# A nanobody against holo-[acyl-carrier-protein] synthase

The surface this nanobody covers on holo-[acyl-carrier-protein] synthase, from a Candidatus Acetothermia bacterium, is mostly helical. Exposed aromatic side chains lie among charged ones, beside a short loop with accessible backbone groups. All structures and outcomes described here are computed predictions, and none is a laboratory measurement.

Target sequence: MTQIGIDAVEVTRMKEVCSRRGDRFLYRVFTHAEVDYAFRARGDRRFERLAGRFALKEALIKAWGRGIPFSEIEVENDPAGRPVVRCRRVRGRITASLTHTRRLAVGCVLLETEVTSSPPCRSG

Starting nanobody: QVQLVESGGGLVQAGGSLRLSCAASGFTFKKRMMGWYRQAPGKQRELVAAITIGGGTLYADFVEGRFTISRGNAKNTVYLQMNSLSVEDTAVYYCATIFVARDEDPNEYWGQGTQVTVSS

Backbone model:
């Protein structure tokens, strides 16, 4: 079975959340690897990187169709620089793509799950 | 027992420099993201700068290149070099750990603060 998720995240909103006084909730969303990747960039590119990671996490949740804690999802780059999305809760092959401008990050996830005899819903 | 102890604050003339230090103990320092915050009288506490475990940095917009956060993992210490200080920088400065997803210890720890006073 193949499912698709897509999400868009505004870079300025990401910057505002990261820069708010006393608001560290965003850091509870991202792993050390994700924050380190973002903060090695300069200027607003830091927030472009975080927006991209967040968009991919949201895209996976949409493709999965059920809630996943953001901390259980990790986004990396492969050696070619392509995004890789990992989540132990999600069984199947996750393929991801990301694009962004200075203002917007758009993430897309393709989720291929194994065919099983167990129905996810009995409504038929 | 987690402890964060700030030092290096004091009175400085506008245009001057100060270097703040924060000595950490009671946790694995190199595995924690660290930050400097400040609170001026009558204002809310605000982030000044943060540094990741890999050395990546984030600065508040008001810093405008005047401050530099760094860390010495061998000495369990985080630093804030503050240059070109102005009266608006007068505040109590706090060192803190920053919780990041999947950290083993969910608590965020704070120092007691060091006063920075900039005179004109």
């Amino acid at each position: 079975m193949t499912q698709i998720g897509i999400d868009a995240v505004e870079v300025t909103r990401m910057k505002e959340v990261c820069s708010r006084r006393g608001d560290r909730f965003l850091y509870r969303v991202f792993t050390h690897a994700e924050v380190d990747y973002a903060f090695r960039a300069r200027g607003d590119r830091r927030f472009e990187r975080l927006a991209g990671r967040f968009a991919l996490k949201e895209a996976l949740i949409k493709a999965w169709g059920r809630g996943i804690p953001f901390s259980e999802i990790e986004v990396e780059n492969d050696p070619a620089g392509r995004p890789v999305v990992r989540c132990r809760r999600v069984r199947g092959r996750i393929t991801a793509s990301l694009t962004h401008t200075r203002r917007l990050a758009v993430g897309c996830v393709l989720l291929e799950t194994e065919v099983t005899s167990s129905p996810p819903c009995r409504s038929g | 027992q987690v402890q964060l102890v700030e030092s290096g604050g004091g009175l400085v003339q506008a245009g001057g420099s100060l270097r703040l230090s924060c000595a950490a103990s009671g946790f694995t320092f190199k595995k924690r993201m660290m930050g400097w915050y400040r609170q001026a009288p009558g204002k809310q506490r605000e982030l000044v700068a943060a540094i990741t475990i890999g050395g990546g940095t984030l600065y508040a917009d008001f810093v405008e290149g005047r401050f530099t956060i760094s860390r010495g993992n061998a000495k369990n210490t985080v630093y804030l070099q503050m240059n070109s200080l102005s009266v608006e920088d007068t505040a109590v400065y706090y060192c803190a750990t920053i919780f990041v997803a999947r950290d083993e210890d969910p608590n965020e720890y704070w120092g007691q603060g060091t006063q920075v006073t900039v005179s004109s």

Residues are numbered sequentially along each chain, without an antibody numbering scheme. Each mutant is made from the current lead, initially the starting nanobody, and compared with it. Substitutions are always in the binder.

## Where CDR2 and CDR3 meet the target

Mutant 1 carries T52->N in CDR2, where threonine rests against target V35, D36 and F39 and hydrogen bonds to D36. Predicted binding goes down sharply, and the lead is unchanged. The mutant has no reliable placement on the target. Asparagine can form hydrogen bonds, but probably cannot reproduce threonine's compact fit.

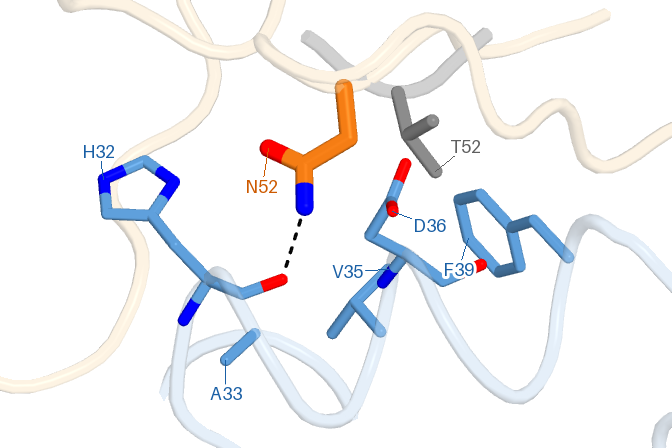
T52->N near target V35, D36 and F39, with the old side chain gray, the new one orange and target residues blue. These views use one predicted model apiece and draw its polar contacts as dashes; the description keeps to bonds found in a majority of the models.

Mutant 2 combines R102->Q and D103->E in CDR3. Binder R102 touches target T31, hydrogen bonds to the backbone of S71 and E72, and forms a salt bridge with E74. Binder D103 lies against target H32 and hydrogen bonds to it. The effect on predicted binding is strongly detrimental, and both substitutions are dropped. New contacts cannot be assigned with confidence. Loss of the positive charge, lengthening of the acid, or both may be responsible.

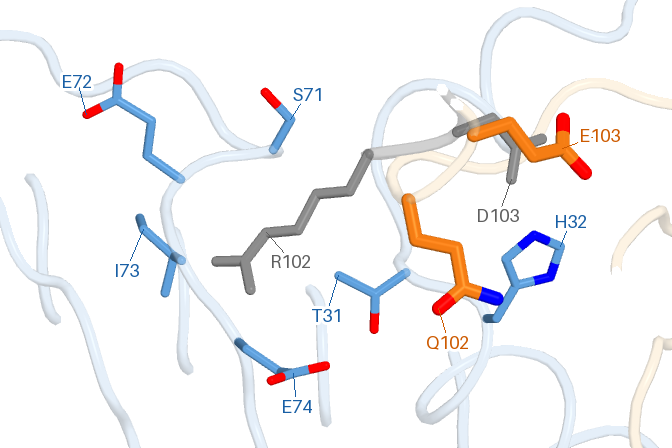
R102->Q and D103->E, overlaid on the lead's pose, with target T31, H32, S71, E72 and E74.

Mutant 3 pairs L58->W in CDR2 with I98->D in CDR3. The leucine contacts target F39 and F47, and the isoleucine contacts target Y27. Under these substitutions, modelled binding is far worse, so the lead stands. No dependable pose emerges. Tryptophan may crowd the phenylalanines, while aspartate puts a charge where a hydrocarbon met an aromatic ring.

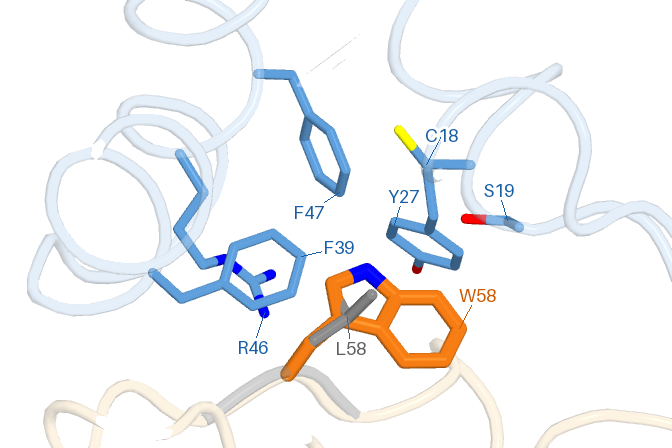
L58->W, overlaid on the lead's pose, with target F39, R46 and F47.

Mutant 4 makes T52->I, replacing the threonine that meets target V35, D36 and F39. Carrying it, the binder is predicted to interact much more weakly than the current lead, which is retained. Its position on the target is uncertain. Isoleucine keeps the branched shape but is larger and lacks the hydroxyl. Together with the asparagine result, this suggests that the site needs both small size and a hydrogen bond to target D36.

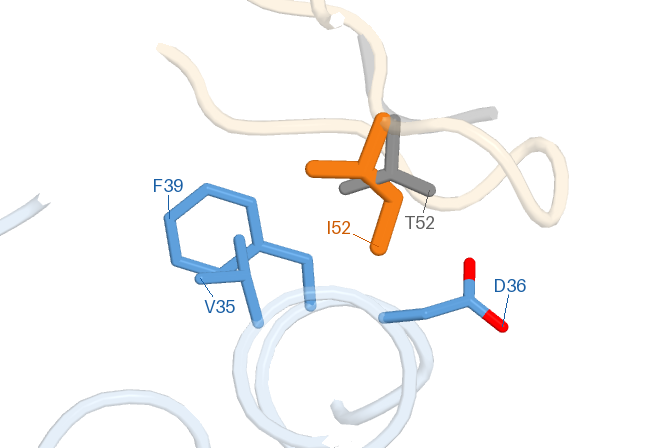
T52->I, overlaid on the lead's pose, with target V35, D36 and F39.

Mutant 5 introduces I98->L at the CDR3 contact with target Y27. Computed binding falls steeply, and isoleucine stays. There is no trustworthy complex to inspect. Since the two residues are isomers, hydrophobicity alone seems insufficient here, and isoleucine's branching close to the backbone may matter for packing or loop shape.

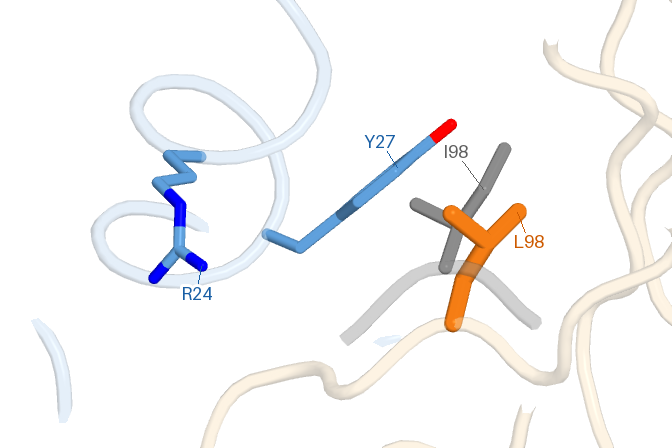
I98->L with target R24 and Y27.

Mutant 6 joins Y59->H in CDR2, where tyrosine only grazes target R46, to D103->Y, at the CDR3 hydrogen bond with target H32. The predicted effect on binding is highly unfavorable, and neither is kept. The mutant cannot be placed securely. Both replacements of binder D103 are consistent with a need for a short acid, although neither is tested alone.

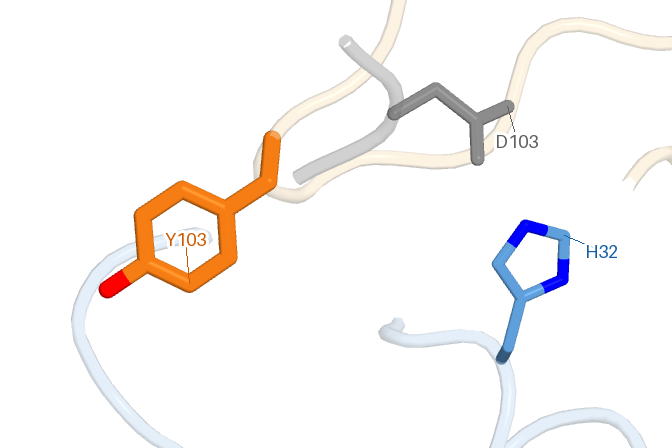
D103->Y, overlaid on the lead's pose, with target H32.

## CDR1 and its partners in CDR3

Mutant 7 carries M33->L in CDR1, where methionine lies against target V35 and F39. Under this substitution, expected binding is much worse, and the lead is unchanged. No well-defined pose results. The slender, flexible methionine plausibly reaches into a space that a shorter, branched leucine cannot fill.

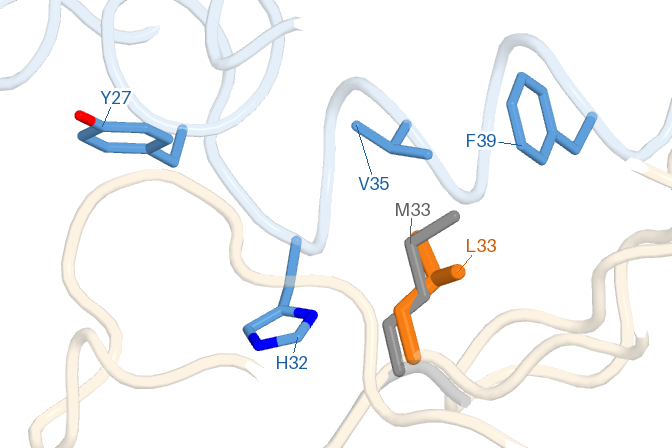
M33->L with target Y27, H32, V35 and F39.

Mutant 8 combines the same M33->L with F99->P in CDR3, where phenylalanine just brushes target Y27. Carrying both, the binder has a weaker predicted interaction than the current lead and is set aside. Its placement remains doubtful. The loss is smaller than with M33->L alone, which suggests that proline partly compensates, although no contacts are available to explain how.

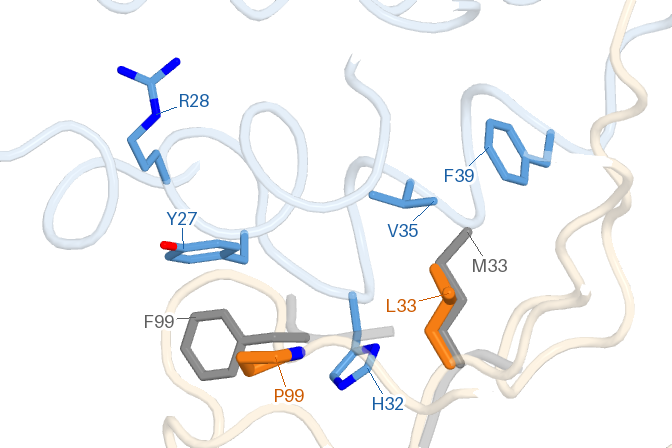
M33->L and F99->P with target Y27, R28, V35 and F39.

Mutant 9 makes M33->F, at the contact with target V35 and F39, and V100->Y, where CDR3 meets target T31 and H32. Predicted binding drops greatly, and both substitutions are discarded. The bound arrangement is unresolved. Either aromatic ring may be too bulky for its site, but their contributions cannot be separated.

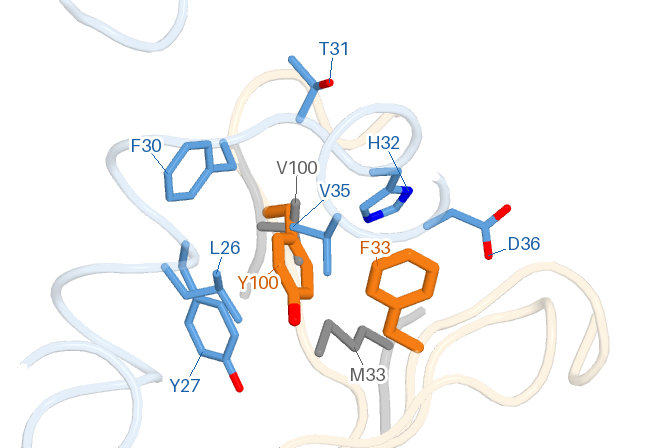
M33->F and V100->Y with target Y27, T31, H32 and V35.

Mutant 10 couples M33->L, again beside target V35 and F39, with E108->D, which shortens the CDR3 residue that forms a salt bridge with target R24. The effect on modelled binding is severely detrimental, so the lead stands. No reliable contacts can be read. Because M33->L alone produces a large loss, this mutant says little about the shorter acid.

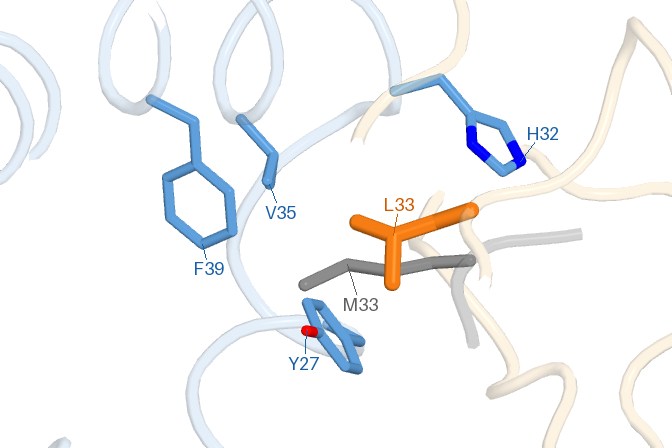
M33->L with target Y27, H32, V35 and F39.

## The CDR2 turn and the CDR3 backbone

Mutant 11 pairs T52->N, at the hydrogen bond with target D36, with P106->L, at a CDR3 proline that has no persistent target contact in this lead. Under the pair, predicted binding is far worse, and neither is retained. The pose is again uncertain. T52->N is enough to account for the result, leaving the role of the proline open.

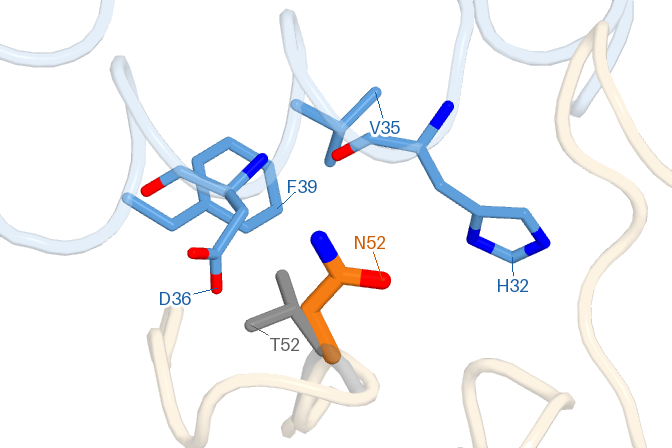
T52->N, overlaid on the lead's pose, with target H32, V35, D36 and F39.

Mutant 12 introduces G56->A in CDR2, where glycine makes only glancing contact with target D36, F39 and R40. Carrying it, the binder forms a stronger predicted interaction and becomes the current lead. The alanine packs against target F39 and R40, while a backbone hydrogen bond between binder T57 and target F39 is lost. The added methyl group probably fills a small gap and may also steady the turn, outweighing that loss.

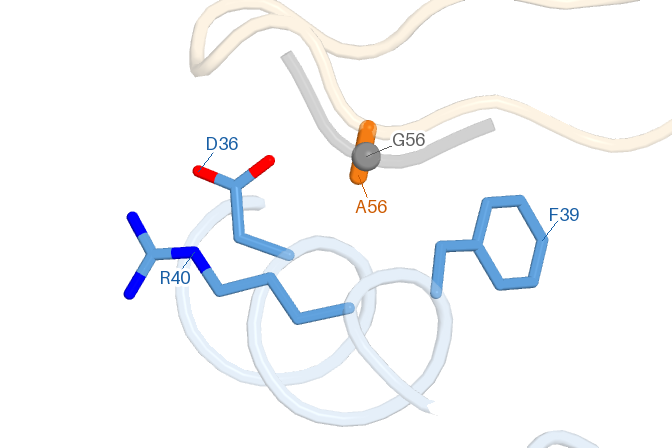
G56->A with target D36, F39 and R40.

Mutant 13 adds G54->A and F99->P to the lead containing A56. In CDR2 the glycine backbone hydrogen bonds to target D36, and in CDR3 the phenylalanine lightly touches target Y27. Predicted binding goes up, and this mutant becomes the current lead.

Binder A54 only skims target D36 and R40, without the former hydrogen bond, whereas binder P99 settles against target R28. Elsewhere, binder K31 gains a backbone hydrogen bond to target H32, and binder L58 gains contact with target R46. Packing is lost between binder V100 and target T31, and between binder D103 and target H32. Both substitutions restrict the backbone and may help hold the loops in their bound shapes. Mutant 8 hints that proline contributes, but neither change is isolated in this lead.

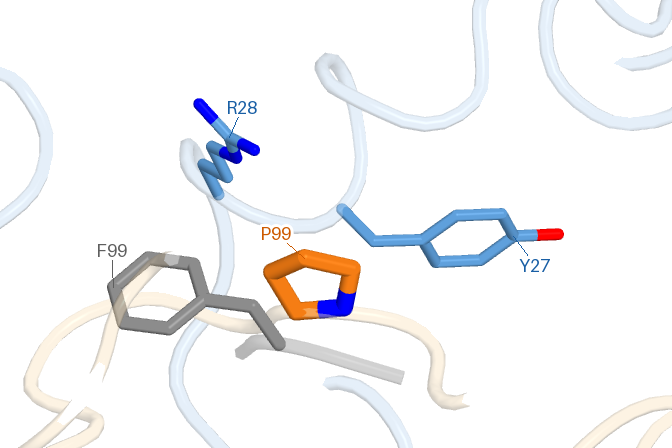
F99->P with target Y27 and R28.

Mutant 14 makes P99->Q and P106->E in CDR3. In the current lead, P99 rests on target R28, and the backbone of P106 hydrogen bonds to the same arginine. The effect on computed binding is strongly detrimental, so both prolines stay. Binder Q99 still contacts target R28, but binder E106 has no lasting contact with the target. The lost hydrogen bond, a more flexible loop, or both could explain the decline.

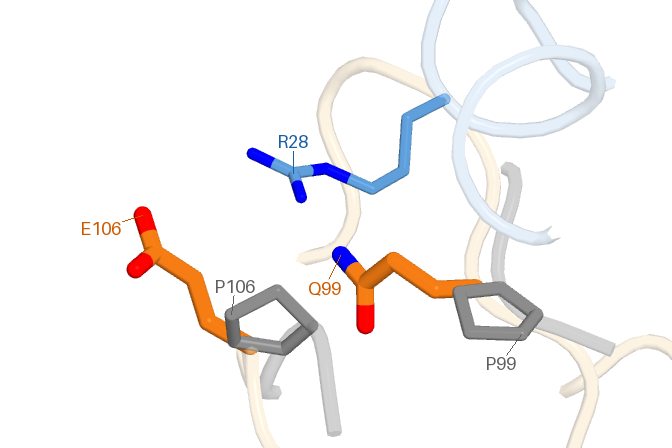
P99->Q and P106->E with target R28.

Mutant 15 combines V100->G and A101->P in CDR3. The valine touches target H32. The alanine forms backbone-to-backbone hydrogen bonds with target Y27 and F30 and fits against F30, T31 and S71. Under these substitutions, predicted binding is far worse, and the lead is kept. No convincing pose is obtained. Proline has no amide hydrogen to donate to the target backbone, and glycine removes the valine's packing, so either could disrupt this segment.

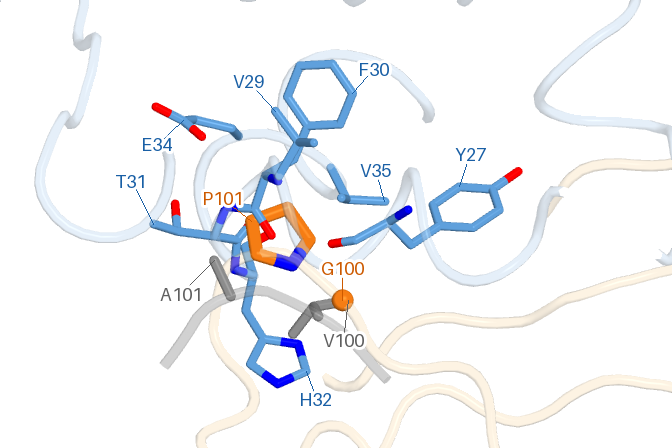
V100->G and A101->P, overlaid on the lead's pose, with target Y27, F30, T31 and H32.

## The whole interface

The best design is mutant 13, which carries G54->A, G56->A and F99->P. Its predicted binding is far better than that of the starting nanobody, and its interface is modelled with confidence.

Final nanobody: QVQLVESGGGLVQAGGSLRLSCAASGFTFKKRMMGWYRQAPGKQRELVAAITIAGATLYADFVEGRFTISRGNAKNTVYLQMNSLSVEDTAVYYCATIPVARDEDPNEYWGQGTQVTVSS

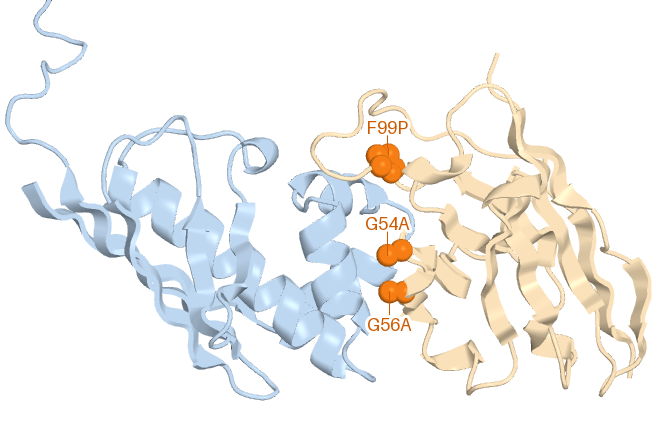
The final complex, with the target pale blue, the binder pale orange and side chains that differ from the start as orange spheres.

Against the helical patch formed by target V35, D36, F39 and R40, the predictions favor closely fitted side chains. These are a flexible methionine at binder position 33, a small, hydrogen-bonding threonine at 52 and an alanine methyl group at 56. Binder L58 extends this hydrophobic contact to target F47.

In CDR3, they favor isoleucine at 98 against target Y27, and keeping binder V100 and A101, with the alanine backbone free to pair with the target. Prolines at binder positions 99 and 106 both meet target R28, the first having entered together with A54 in CDR2. The best design also keeps polar contacts from binder R102 to target E74, binder D103 to target H32 and binder E108 to target R24, though none is tested alone.

The predictions argue against reshaping binder positions 33, 52 and 98, even with seemingly conservative replacements. Less directly, they disfavor large rings at fitted contacts and changes that remove the charge pairing or backbone hydrogen bonds of CDR3. The predicted gains come from compact, backbone-restricting residues at positions that previously contributed little packing.